Side-chain swaps in a minibinder against guanine deaminase

The target was guanine deaminase, the enzyme that converts guanine to xanthine. The site considered here was a surface of helices, strands and connecting loops, with a mix of charged, polar and nonpolar side chains.

Target sequence: MTTSISAEQEWLDEAVRIAETNVANGGGPFGALIVKDGEIVSTGVNRVTANLDPTAHAEVVAIRAACQALGTFKLDGCVLVSSCEPCPMCLSSALWARVDKVLFAADRDDAAKAGFDDRAFYELFDRPRDTWTVPVTRLSAKDGFAPFAAWLDKSDRTDY

Starting minibinder, 64 residues: SEKFRKSKNGKALQAALKAAAANNATYQEMMDSAEAHKRNFKRKGTDSDVTEQDLRDLVDLALQ

Structure prediction before any mutation:
Amino acid sequence: MTTSISAEQEWLDEAVRIAETNVANGGGPFGALIVKDGEIVSTGVNRVTANLDPTAHAEVVAIRAACQALGTFKLDGCVLVSSCEPCPMCLSSALWARVDKVLFAADRDDAAKAGFDDRAFYELFDRPRDTWTVPVTRLSAKDGFAPFAAWLDKSDRTDY
Amino acid sequence: SEKFRKSKNGKALQAALKAAAANNATYQEMMDSAEAHKRNFKRKGTDSDVTEQDLRDLVDLALQ
């Protein structure tokens, strides 16, 4: 009886509930889950202020916890469920984790209304790099490929 | 209960809570996570008799 078309909606509701509770606990208004085979593997909340870590977004926290809980660095077969549309950092983190799907409830406009500027990063990445206020510059190095050469020579490397 | 703690769902929750603790989750965050797991068990029709005390016991264990 219990497998309904609303399972994803129930997971989204759970992420939103976690996000709201985190505000009461002193953190930012974000919550996330990692789900595999219909089971919650991990949850995450915003811990930016609590951990003094600007990367401790709910999605990143959930991804890191899921990898530890599953004993792996790949989240194939997993769904990331976030209370809010992931910013570019969190979306890239989910892609690196190889999740199968990302679901979210609130969007970047909702986050912006609350003072969280996810839109600015998406807009920034759409512009030519030479217009960015933070310069990103390539400089010559004597042997910049050397770390990659060492990697390629390592016969026992774990590819990812 | 000991029965839940040894079950498949109980062991999976223990692993999730241990990981949360390693990521500096507070007691309340871990309880909120455990409650999310419990609600998902009810949705799937498994371990629907898990109690609040069962969840507290597992959170306490993960923090030791």

All structures were predicted, and each effect on binding was estimated from the modelled interface, with nothing measured. Each trial made a swap in the template, meaning the best design up to that point, and was compared with it. The first template was the starting design, which could not be placed reliably on the target.

1. A19L weakened predicted binding. This swap in binder helix 2 replaced a methyl group with a branched hydrophobic side chain. Leucine offers more surface to bury but also needs more room. Neither version had a trustworthy placement on the target, so no particular contact could be blamed.

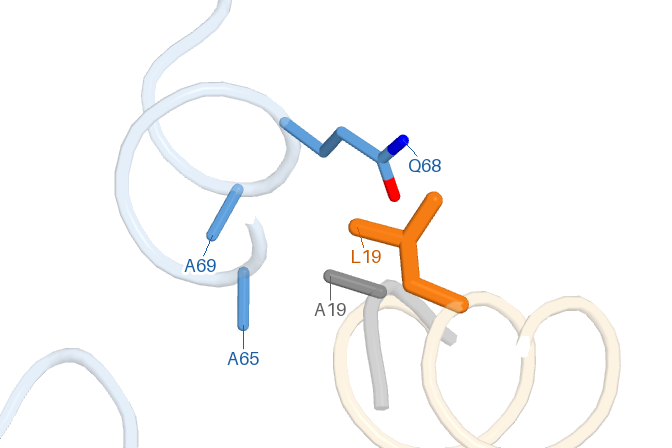
A19L, with the old side chain in gray, the new one in orange, and target A65, Q68 and A69 in blue. Only one of the repeated predictions is pictured each time, with dashes for its possible hydrogen bonds; some don't hold up in repeat predictions, and the text doesn't count them.

2. With F41H, computed binding went down. Histidine kept a ring at this position in binder helix 3 but made it smaller and more polar. The complex remained too uncertain to show why that was unfavorable, and F41 stayed.

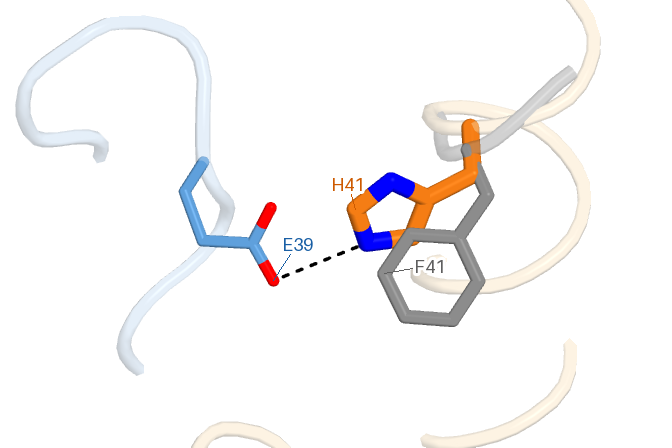
F41H, shown with target E39.

3. A19M was also expected to be a weaker binder. Methionine is unbranched and more flexible than leucine, yet both fell behind alanine. Together they suggested that binder position 19 preferred a small side chain, although there was no dependable model of the complex to check this against.

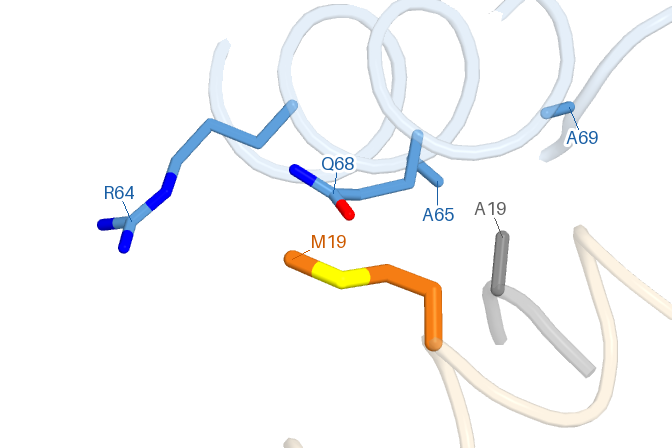
A19M, shown with target R64, A65, Q68 and A69.

4. A16T reduced predicted binding. Threonine added a hydroxyl group and a branch at the beta carbon, right beside the backbone of binder helix 2. Helices generally accommodate that shape less well than alanine, which may have contributed, but the binder's placement was still unresolved.

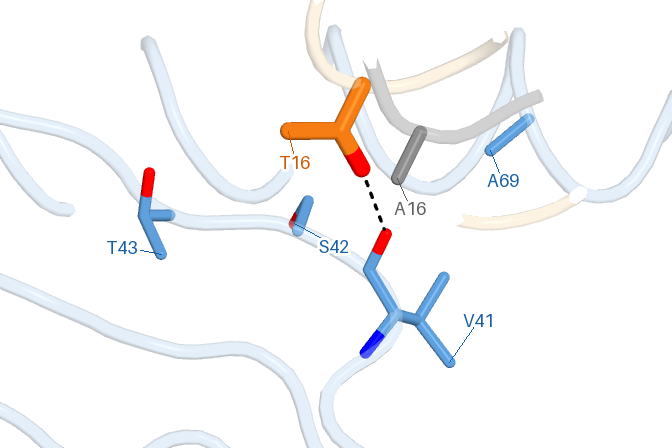
A16T, shown with target V41, S42, T43 and A69.

5. For N24Y, predicted binding was weaker. Binder position 24 lay in the loop between helices 2 and 3, where a small amide gave way to a large aromatic ring. The loop may have tolerated the bulk poorly, though no reliable contacts were available to support that reading.

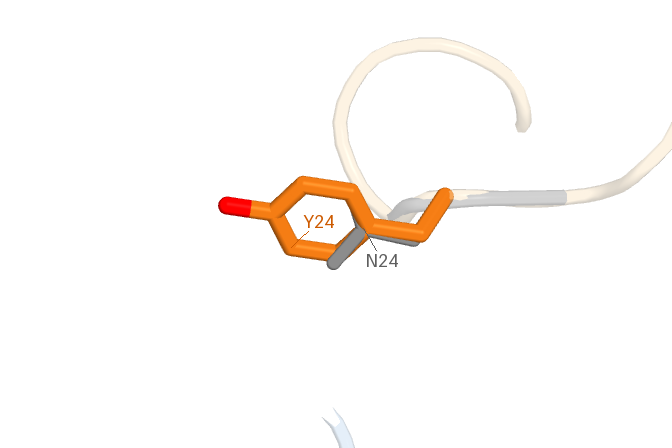
N24Y, with the old binder laid onto the new pose and no target residue near enough to be drawn.

6. N24Q left predicted binding about unchanged. Glutamine preserved the amide and lengthened the side chain by one methylene, a much milder change to the loop than tyrosine. The binder still had no well-defined position on the target, and the template kept N24.

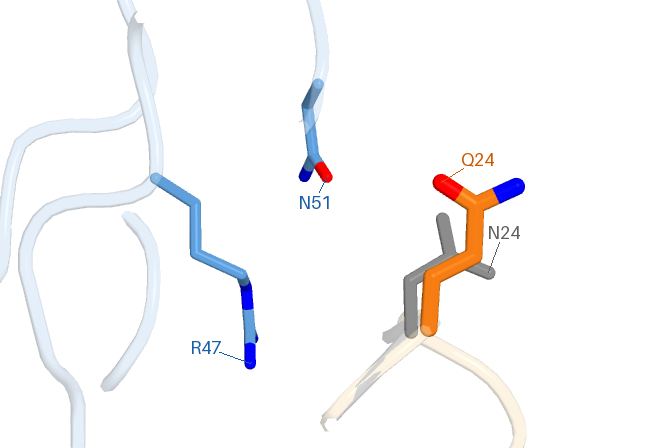
N24Q, shown with target R47 and N51.

7. Computed binding held roughly level with N40L. Leucine replaced a polar amide in binder helix 3 with a nonpolar, helix-friendly group of similar shape. That did not settle how the two proteins met, and the swap was not carried forward.

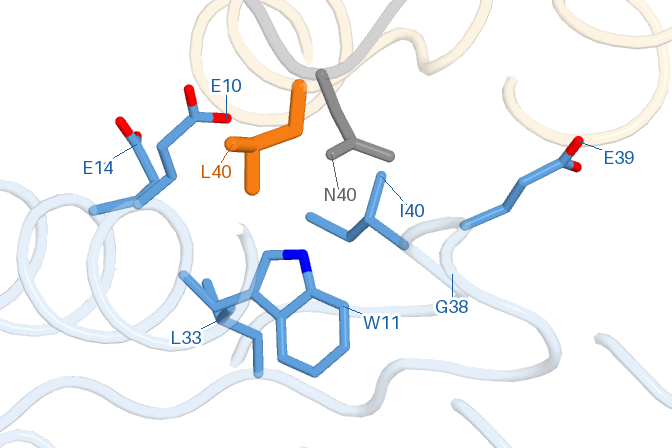
N40L, shown with target residues including W11, E14, G38 and I40.

8. D32N made little difference to predicted binding. It removed a negative charge from binder helix 3 while preserving the side chain's size and its ability to form hydrogen bonds. With the complex uncertain before and after, this said little about the value of that charge at a formed interface. D32 stayed.

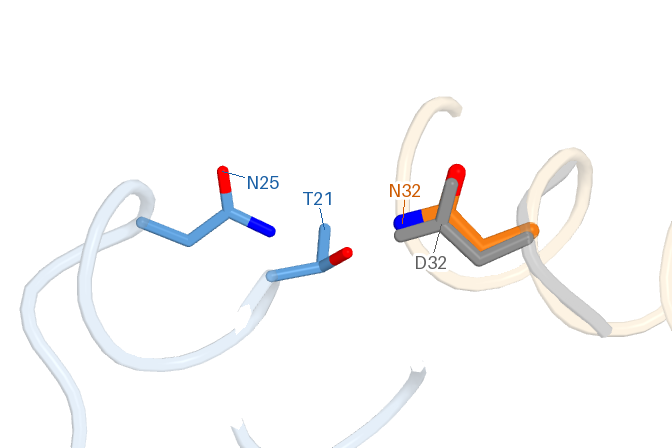
D32N, shown with target T21 and N25.

9. N40V was predicted to weaken binding. Leucine had been tolerated here, so loss of the amide alone seemed an unlikely cause. Valine's beta branch may have suited binder helix 3 less well, an inference from general chemistry, since the interface remained undefined.

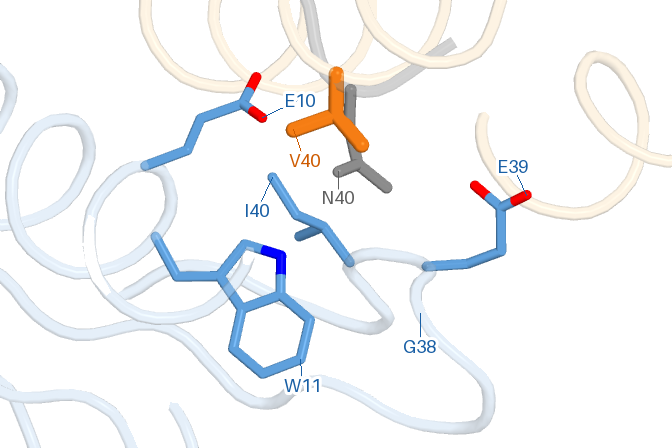
N40V, shown with target E10, W11, G38, E39 and I40.

10. After F41D, predicted binding was about the same. Exchanging a large hydrophobic ring for a short acid was a more drastic change than the unfavorable histidine at this position. None of these models placed the binder well enough to explain the difference, and the starting design remained the template.

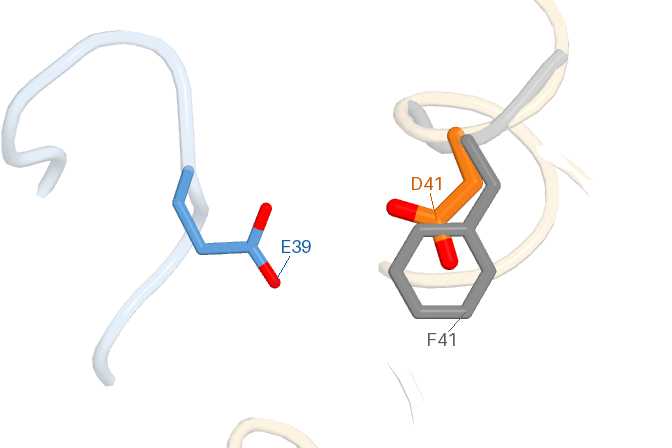
F41D, shown with target E39.

11. N23Q improved predicted binding, and the binder now took up a well-defined position on the target. At the end of binder helix 2, the Q23 side chain rested against target V61 and hydrogen-bonded to its backbone, while the backbone of Q23 formed hydrogen bonds with target R47 and N51. The extra methylene plausibly let the amide reach a partner that asparagine could not, helping to anchor this end of the helix. This design became the template.

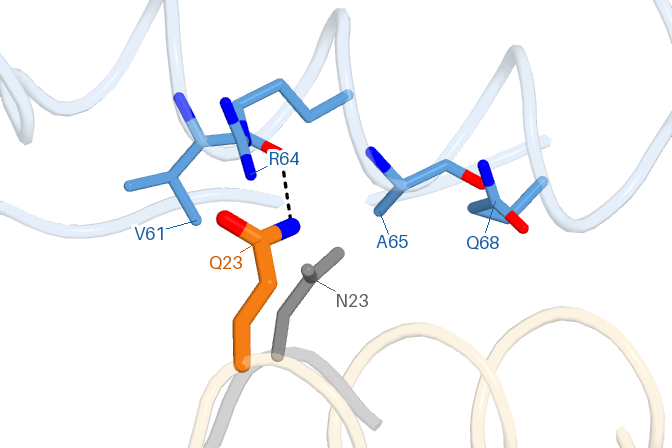
N23Q, shown with target V61, R64, A65 and Q68.

12. A15G sent computed binding down. In the template, the methyl group of A15 in binder helix 2 lay against target A69. With glycine, the binder could no longer be placed with confidence. Glycine both removes that methyl and makes a helix more flexible, so either effect could have mattered. The template kept A15.

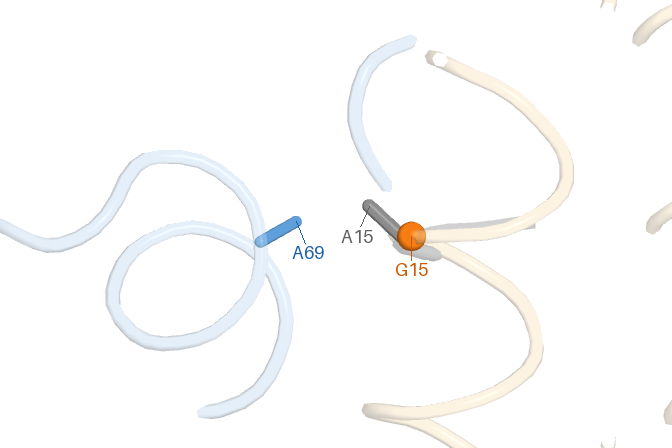
A15G, shown with target A69.

13. A20L was predicted to strengthen binding. Alanine at this position in binder helix 2 had made no consistent contact with the target, whereas leucine reached far enough to brush target T43, V61 and A65. Elsewhere, binder N40 lost a hydrogen bond to target W11. Leucine may have helped by covering a largely nonpolar patch, though such light contacts offered only a partial explanation. The swap was carried forward.

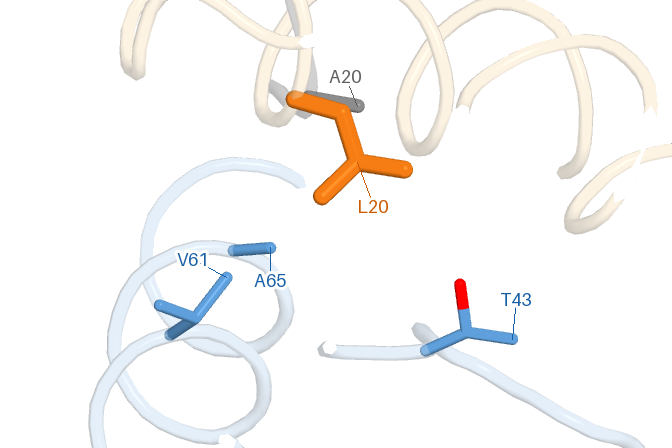
A20L, shown with target T43, V61 and A65.

14. With A36V, computed binding went up. A36 in binder helix 3 had touched only target E14. Valine kept that contact and also met target strand residues I40 and T43. In addition, binder R39 came to lie against target E14, and binder N40 regained its hydrogen bond to target W11. The two added methyl groups probably filled space between the target's helix and strand, enough to outweigh the usual cost of valine in a helix. V36 joined the template.

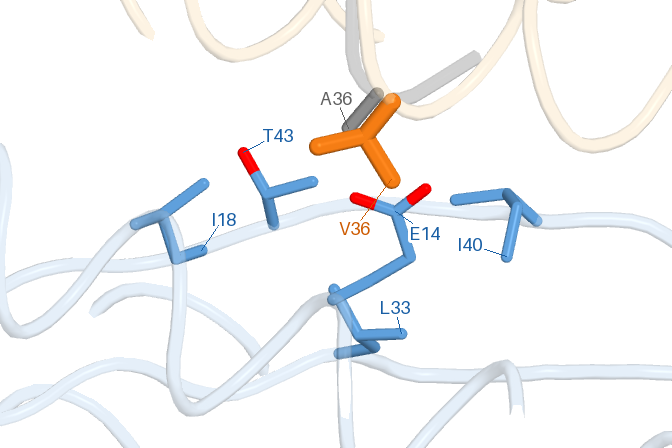
A36V, shown with target E14, I18, L33, I40 and T43.

15. Predicted binding was stronger with H37F. Histidine in binder helix 3 had contacted target I40, and phenylalanine lay across both I40 and V41. A fully nonpolar ring was likely a better match for these hydrophobic strand residues than the polar imidazole. The hydrogen bond from binder N40 to target W11 disappeared again, as it had with A20L, suggesting that it was dispensable. F37 was kept.

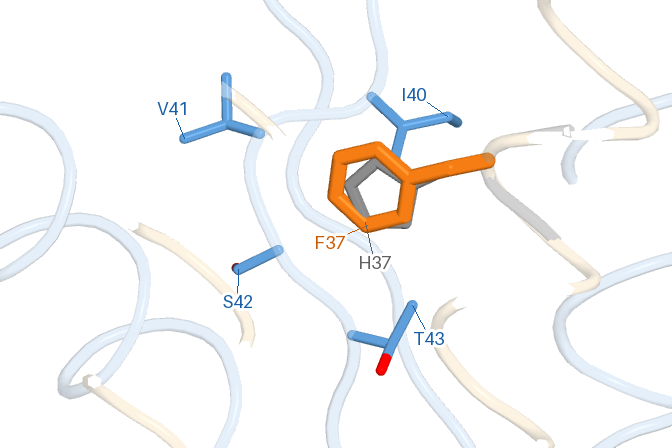
H37F, shown with target I40, V41, S42 and T43.

16. R39Y was expected to be a weaker binder. Arginine in binder helix 3 had lain along target E14 and R17, forming a salt bridge with E14 despite the nearby positive charge of R17. Tyrosine instead contacted target E10, W11 and I40 and hydrogen-bonded to W11. Its neighbors rearranged too. Binder N40 shifted its hydrogen bond from the backbone of target G38 to that of I40 and touched target E39, while binder R43 left target A7 and E10 to bond with the G38 backbone. The new contacts apparently did not repay the lost salt bridge and the displaced neighbors, so R39 stayed.

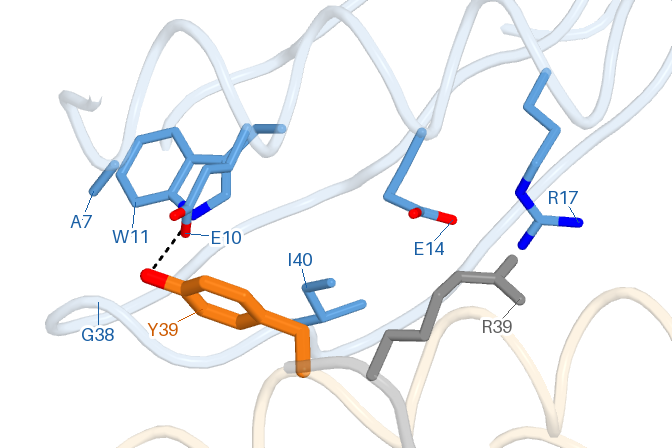
R39Y, shown with target residues including E10, W11, E14, R17 and I40.

17. Predicted binding was reduced by R43A. The long arginine in binder helix 3 had reached target A7 and E10, whereas alanine only grazed E10. Binder V36 also lost its contact with target I40, and binder N40 lost its hydrogen bond to the backbone of target G38. Arginine's reach, perhaps helped by its positive charge near a glutamate, seemed to keep this stretch of helix seated. The template retained R43.

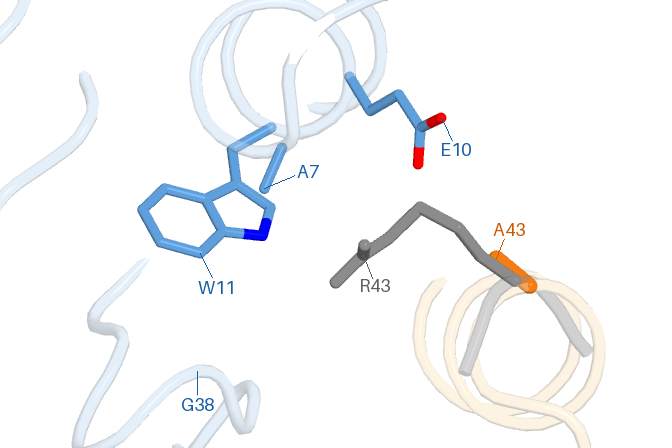
R43A, shown with target A7, E10, W11 and G38.

18. Computed binding went down with A16V. Alanine in binder helix 2 had lightly touched target V41, S42 and A69, while valine pressed against S42. Binder A19 and L20 gained contacts with target Q68 and A65, respectively, and binder R43 gained a salt bridge with target E14. However, binder V36 parted from target I40, binder R43 left target A7, and binder N40 lost its bond to the target G38 backbone. The larger side chain may have shifted the binder at the expense of helix 3. Threonine had also been unfavorable here in the starting design, consistent with a poor fit for beta-branched residues, and A16 stayed.

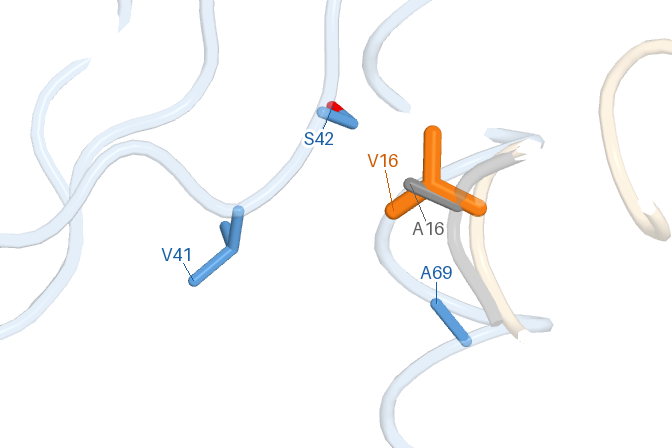
A16V, shown with target V41, S42 and A69.

The best design overall was A20L+N23Q+A36V+H37F, the template from trial 15 onward. Its predicted binding was far stronger than that of the start, and its interface was modelled with confidence.

Final sequence: SEKFRKSKNGKALQAALKALAAQNATYQEMMDSAEVFKRNFKRKGTDSDVTEQDLRDLVDLALQ

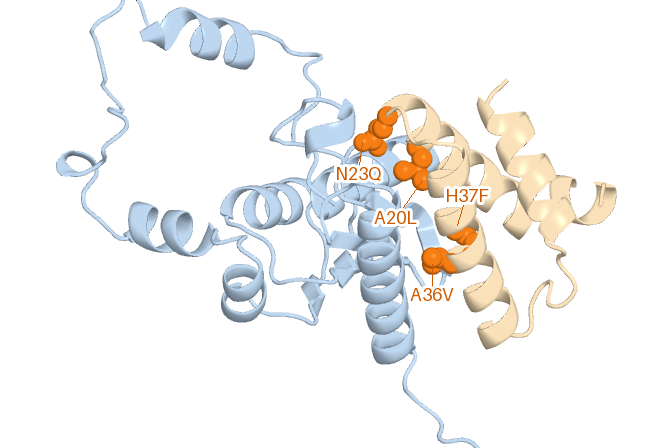
The whole final complex, with the target in pale blue, the binder in pale orange and the side chains that differ from the start as orange spheres.

Along binder helix 2, the predictions favored glutamine at 23, long enough to hydrogen-bond to the backbone of target V61, and leucine at 20, where there was room for a larger nonpolar group. Alanine suited the close approaches, with binder A15 against target A69 and binder A19 against target A65. Nearby, target R47 was held by the backbones of binder Q23 and N24 and by a salt bridge with binder E29.

Along binder helix 3, they favored a hydrophobic center, with compact valine at 36 and phenylalanine at 37 covering the target strand around I40. Polar residues surrounded it: binder D32, S33 and N40 hydrogen-bonded to target N25, T43 and the G38 backbone, respectively. Long basic side chains met the target's acids, with binder R39 paired with target E14, binder K44 paired with target E39, and binder R43 lying against target A7 and E10. The roles of binder E29, S33 and K44 rested on the final model alone, since they were never swapped.

The predictions argued against glycine at binder position 15, beta-branched residues at 16, tyrosine at 39 and alanine at 43. Leucine or methionine at 19, tyrosine at 24, valine at 40 and histidine at 41 were also disfavored, although those were tried only before the binder had a well-defined place on the target.